Interviewer: The target is the PIN family toxin component of a Lautropia toxin-antitoxin system, possibly just one domain of it: MKLLLDTQVMKAWLTGATDRLSAETIALLQDPQNERYYSTASIWELSLKEGMGASNVKLNPHQVVTELKEQGFIELSLRAATLWRAFRLSSRIQRDPFDRLLLAQAQQKGLKLLTVDPQMLQHELPEVLAA

The starting design is a 79-residue minibinder: DDDDDDDDFFRMSRKDARKFLRDLYRYAKEVFDIDPDDDEDDRKAYLRMLYFASKYILEENGYKPPSYEKFLRIIREIQ

Where do they meet?

Designer: The binder's first two helices and the loop between them cover a largely hydrophobic patch that includes the target's W44, L48, M52, L83, W84, F87 and F98. The target's K49, R79 and D96 offer polar partners. All structures here are computed, as is every verdict on whether binding rises, falls or holds. Each variant is compared with the parent, the best design so far.

Interviewer: Is F52H, in the binder's second helix, harmful or helpful?

Designer: Very harmful, the prediction says. Histidine rests against the target's P97 just as phenylalanine does, so the contacts don't explain the drop.

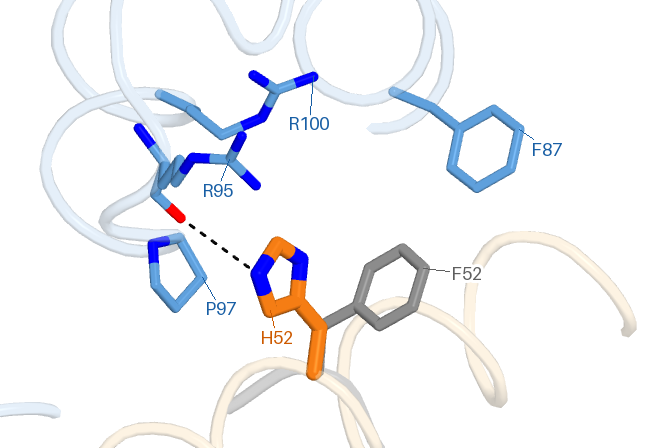
F52H beside the target's F87, P97 and R100, with the old side chain gray, the new one orange and target residues blue. Only one of the repeated predictions is pictured each time, with dashes for its possible hydrogen bonds; a bond that most other predictions lack is treated as absent in the text.

Interviewer: Can you tell me whether F32Y with A53Y damages the interface?

Designer: Yes, predicted binding suffers badly. In the parent, F32 in the connecting loop lies against the target's W44, L78 and L83, and A53 against its W44 and F98. The variant can't be placed reliably. Tyrosine may be too big for the alanine's space, but either substitution could be responsible.

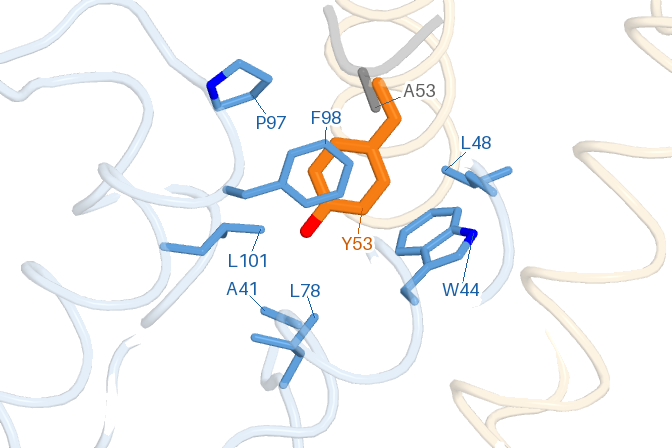
A53Y among the target's W44, L48, F98 and L101.

Interviewer: How's binding affected by D33N and I57T?

Designer: Very negatively, in the model. Asparagine keeps the loop's backbone hydrogen bond to the target's L78 but, being neutral, loses the salt bridge to its R79. In the second helix, the smaller, polar threonine only grazes the target's L48, M52 and F98, where isoleucine fits closely. Hydrogen bonds to the target's W84 and D96 also disappear.

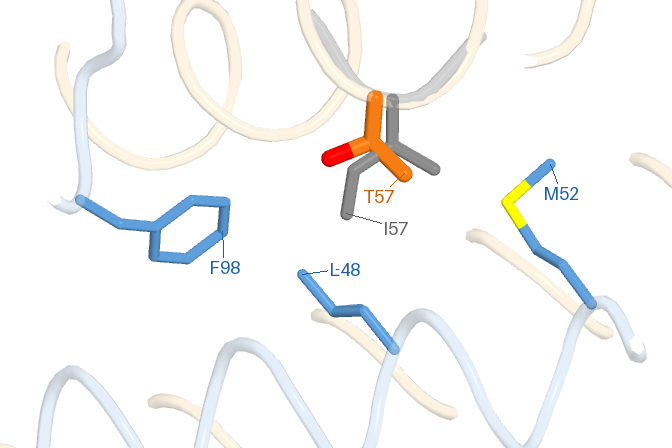
I57T facing the target's L48, M52 and F98.

Interviewer: Are F32L and F52P harmful or helpful?

Designer: Very harmful, by prediction. No trustworthy arrangement emerges to compare with the parent's, where F32 meets the target's W44, L78 and L83, and F52 its P97. Proline tends to disrupt helices, and leucine has less surface than phenylalanine, so both are suspects.

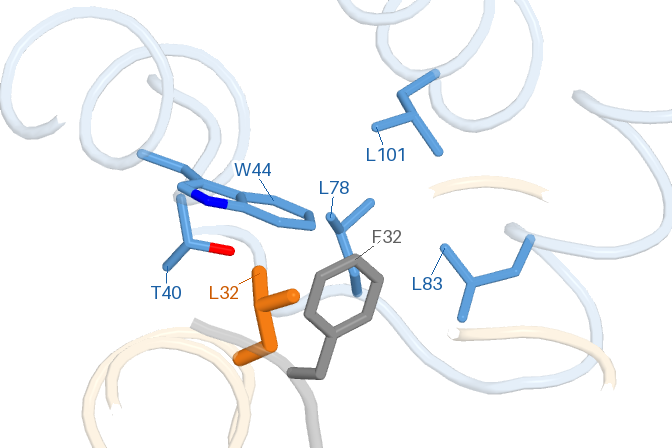
F32L near the target's W44, L78 and L83.

Interviewer: Does V31L, at the end of the binder's first helix, damage the interface?

Designer: No, it is predicted to benefit binding. Leucine keeps the backbone hydrogen bond to the target's T40 and the contacts with T40 and W44, while trading the target's L78 for I43. Its longer reach probably suits this hydrophobic spot, even though the binder's Y27 and Y56 lose touch with the target's W44 and F98, respectively. This variant becomes the parent.

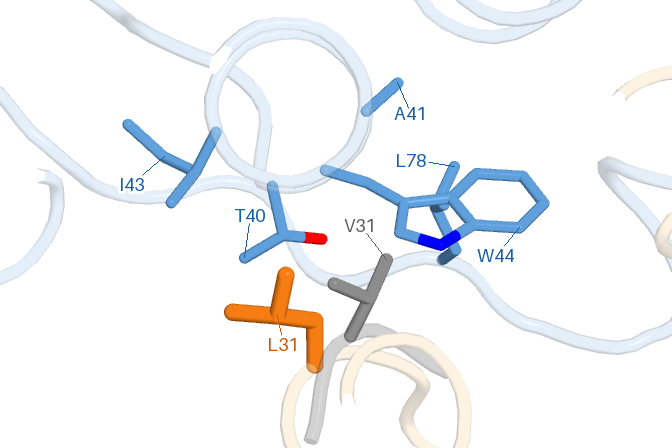
V31L beside the target's T40, I43, W44 and L78.

Interviewer: How's binding affected by E30D with I34V?

Designer: The computed effect is strongly negative. Binder position 30 has no lasting target contact either way. In the loop, I34 touches the target's R79, A80 and L83, and the shorter valine misses L83. The binder's M49 also slips from L83 to the target's A86, and its E60 loses a salt bridge to the target's K49. Poorer coverage of L83 may matter, though E30D can't be excluded.

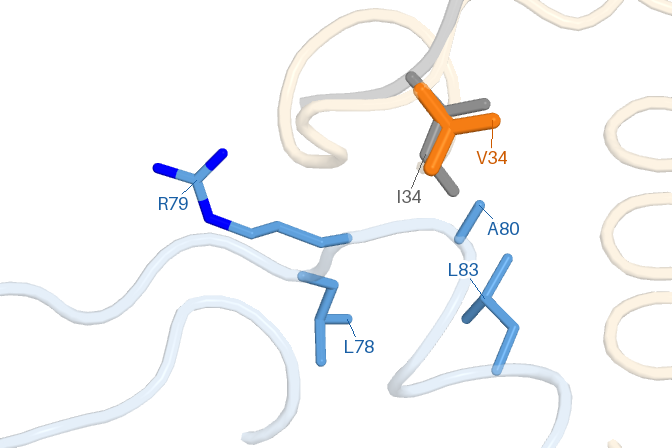
I34V near the target's R79, A80 and L83.

Interviewer: Harmful or helpful: F20L and I34M?

Designer: Very harmful, the model suggests. Leucine in the first helix still meets the target's M52, but methionine keeps none of isoleucine's steady contacts with the target's R79, A80 and L83. The salt bridge to the target's K49 goes too. A stiff, branched side chain may suit the loop better, although neither substitution is isolated.

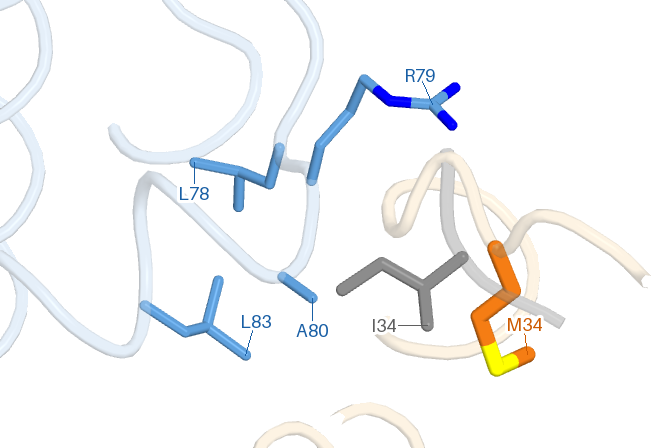
I34M near the target's R79, A80 and L83.

Interviewer: Can you say whether Y27F with A28V damages the interface?

Designer: Yes, a large loss is predicted. In the parent's first helix, Y27 touches the target's S47 and A28 its W44. The variant's placement is too uncertain to read. Valine might crowd the tryptophan, or tyrosine's hydroxyl might be missed.

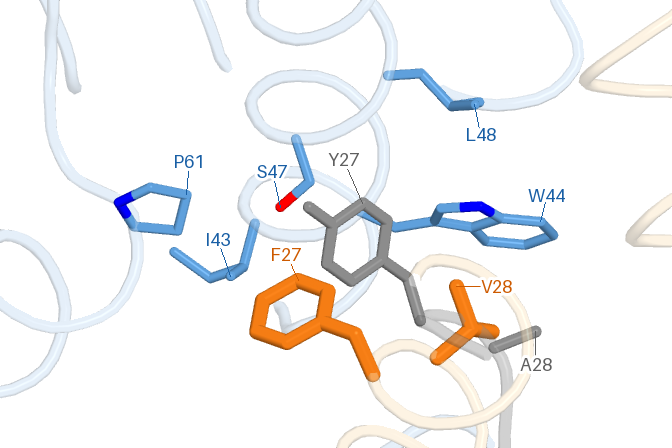
Y27F and A28V by the target's W44, S47 and L48.

Interviewer: What do A28R and Y63F do to binding?

Designer: They lower it, as modelled. Phenylalanine, in the loop after the second helix, keeps tyrosine's contact with the target's M52. The long, charged arginine loses alanine's contact with the target's W44, and the binder's L24 loses a backbone hydrogen bond to that tryptophan. This makes A28R the likelier cause, despite some new contacts elsewhere.

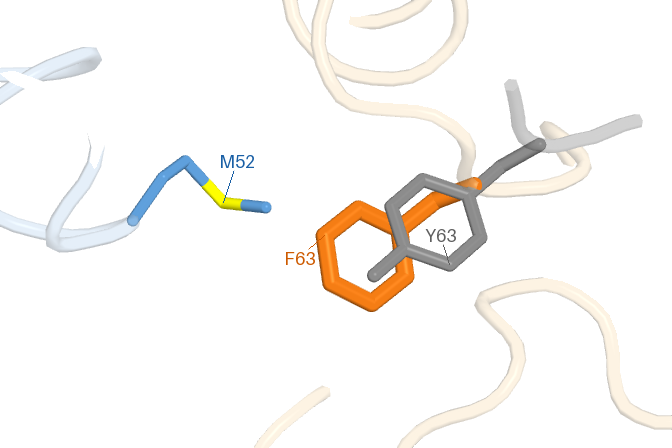
Y63F next to the target's M52.

Interviewer: Are A45L and F52D, both in the second helix, harmful or helpful?

Designer: Helpful, according to the prediction. Alanine touches the target's L83 and W84, and leucine extends to its F87 as well. Aspartate gives up phenylalanine's close fit with the target's P97 and R100, only brushing F87 and P97. The binder's L31 gains a backbone hydrogen bond to the target's S77, while its F32 picks up the target's T40 and A41 and leaves L83. Fuller hydrophobic coverage is a plausible reason, but the credit belongs to the pair, and both carry forward into the new parent.

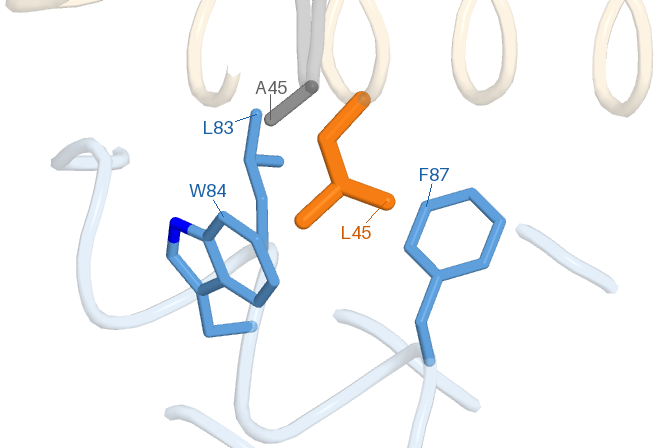
A45L against the target's L83, W84 and F87.

Interviewer: Does Y56E damage the interface?

Designer: No, predicted binding roughly holds. This second-helix tyrosine hydrogen-bonds to the target's D96 and lies along its P97 and F98. Glutamate keeps only the P97 contact and puts a negative charge near D96. The binder's D52 settles against P97, but the contacts don't really explain the tolerance. The parent keeps Y56.

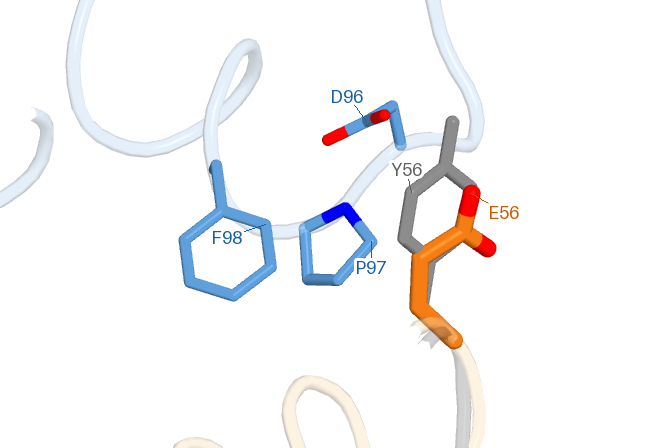
Y56E beside the target's D96, P97 and F98.

Interviewer: How's binding affected by Y27L and A28G?

Designer: It drops sharply in the prediction. Leucine touches the target's W44 in place of S47, while glycine, lacking alanine's methyl group, hardly reaches W44. The binder's L31 and F32 also lose their recent gains at the target's S77, T40 and A41. Glycine may loosen the helix, though losing tyrosine could contribute.

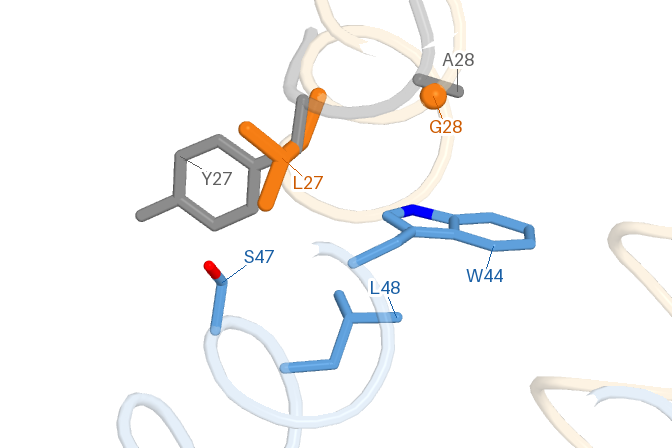
Y27L and A28G near the target's W44, S47 and L48.

Interviewer: Is L50A with Y56K harmful or helpful?

Designer: Very harmful, computationally. At binder position 50, in the second helix, alanine still touches the target's W44, with a much smaller side chain. Lysine keeps tyrosine's contacts and replaces its hydrogen bond with salt bridges to the target's E45 and D96, though it also nears the target's positive K49. Backbone hydrogen bonds to the target's S77 vanish. This variant alone can't assign the blame.

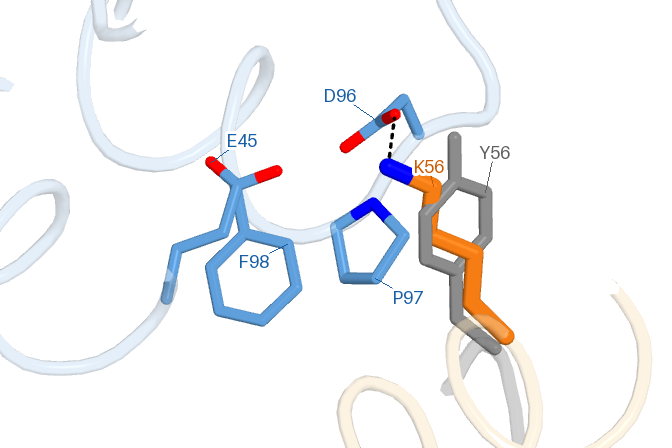
Y56K among the target's E45, D96, P97 and F98.

Interviewer: Can you tell me whether A28G with D39P damages the interface?

Designer: Yes, modelled binding suffers greatly, and no dependable structure results. Glycine removes the methyl group that meets the target's W44. The binder's D39 has no steady target contact in the parent, but proline could reshape its loop. Either might be the cause.

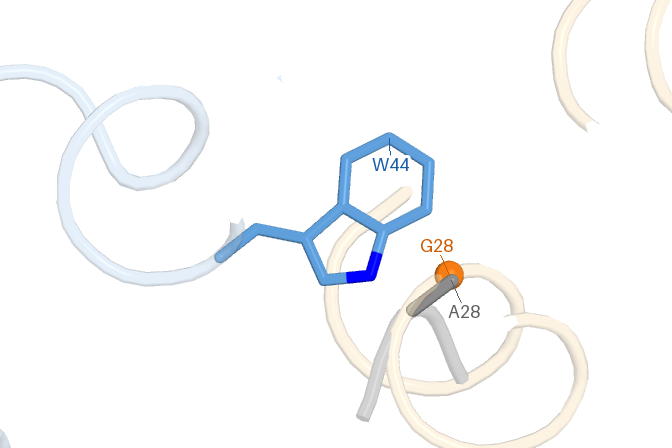
A28G beside the target's W44.

Interviewer: How's binding affected by Y56K alone?

Designer: It isn't, really, in the prediction. Lysine again pairs with the target's E45 and D96 and lies along its P97 and F98. Repulsion from the target's K49 may offset the salt bridges. The parent stays, and the result points to L50A in the earlier pair's decline.

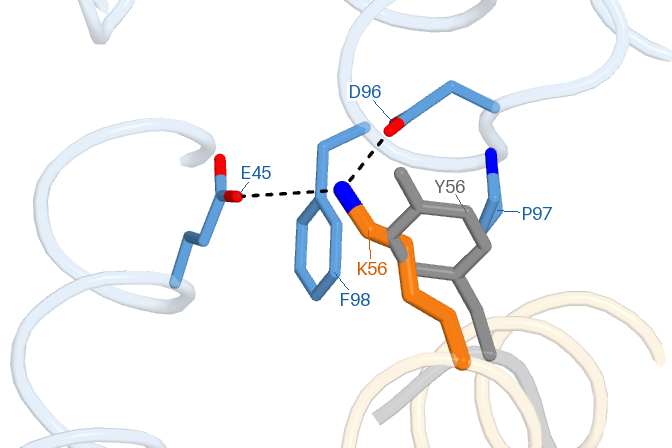
Y56K with the target's E45, D96, P97 and F98.

Interviewer: Are Y46F and L50A harmful or helpful?

Designer: The model finds them very harmful. These second-helix positions normally touch the target's L83 and W44, respectively, and both contacts become faint. The binder's D33 also loses its salt bridge to the target's R79. This fits a need for leucine's bulk at position 50, though Y46F may add to the loss.

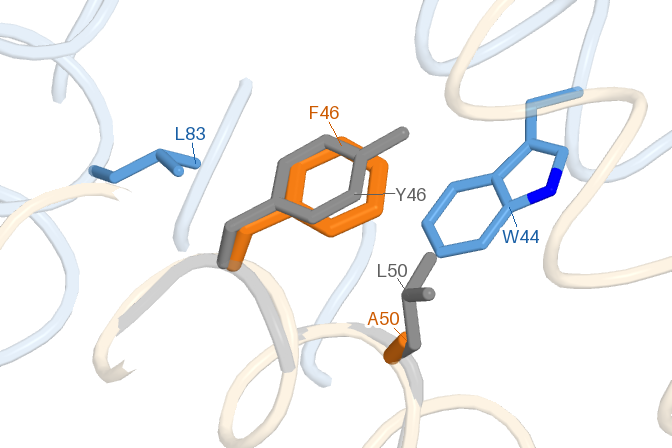
Y46F and L50A near the target's L83 and W44.

Interviewer: Do L45W and I57A damage the interface?

Designer: Yes, severely, by prediction. In the parent, L45 fits against the target's L83, W84 and F87, and I57 against its K49 and F98. The variant has no credible placement, so I can only suggest that tryptophan overfills one site or alanine underfills the other.

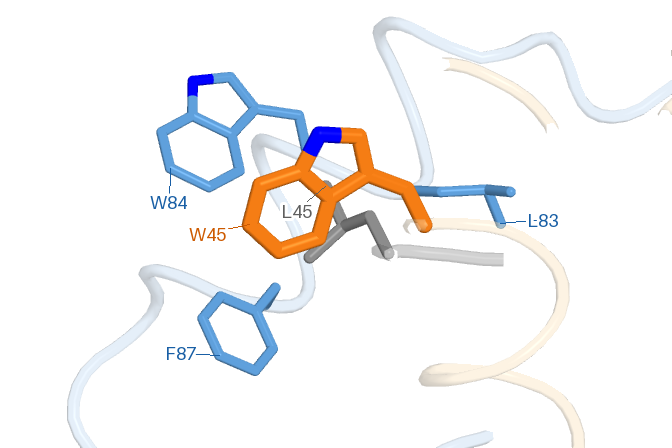
L45W by the target's L83, W84 and F87.

Interviewer: Which design comes out best overall?

Designer: The one carrying V31L, A45L and F52D. It has a confidently modelled interface and is predicted to bind far better than the start: DDDDDDDDFFRMSRKDARKFLRDLYRYAKELFDIDPDDDEDDRKLYLRMLYDASKYILEENGYKPPSYEKFLRIIREIQ

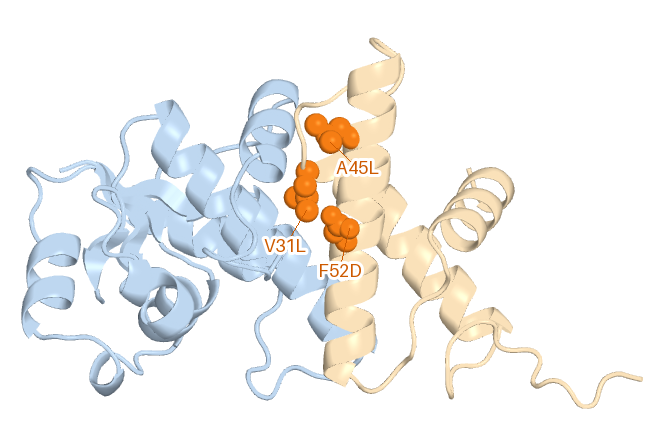
The final complex, with the target pale blue, the binder pale orange and side chains that differ from the start as orange spheres.

Interviewer: What does this target want from a binder?

Designer: The predictions favor hydrophobic side chains of the right size. Around the target's W44, that means the binder's L24, L31, F32 and L50, with small alanines at 28 and 53. Over the target's L83, W84 and F87, it means the binder's I34, L45, Y46 and M49. The binder's F20 and Y63 cover the target's M52, and its I57 meets the target's F98. At the edges, the best design pairs its D33 and E60 with the target's R79 and K49.

Binder position 56 accepts tyrosine or either charge. Position 52 is less clear, since histidine fares badly while aspartate succeeds alongside L45. The predictions argue against shrinking binder residues 34, 50 or 57, enlarging 28 or 53, and putting glycine or proline into the helices, though those warnings rest on paired substitutions.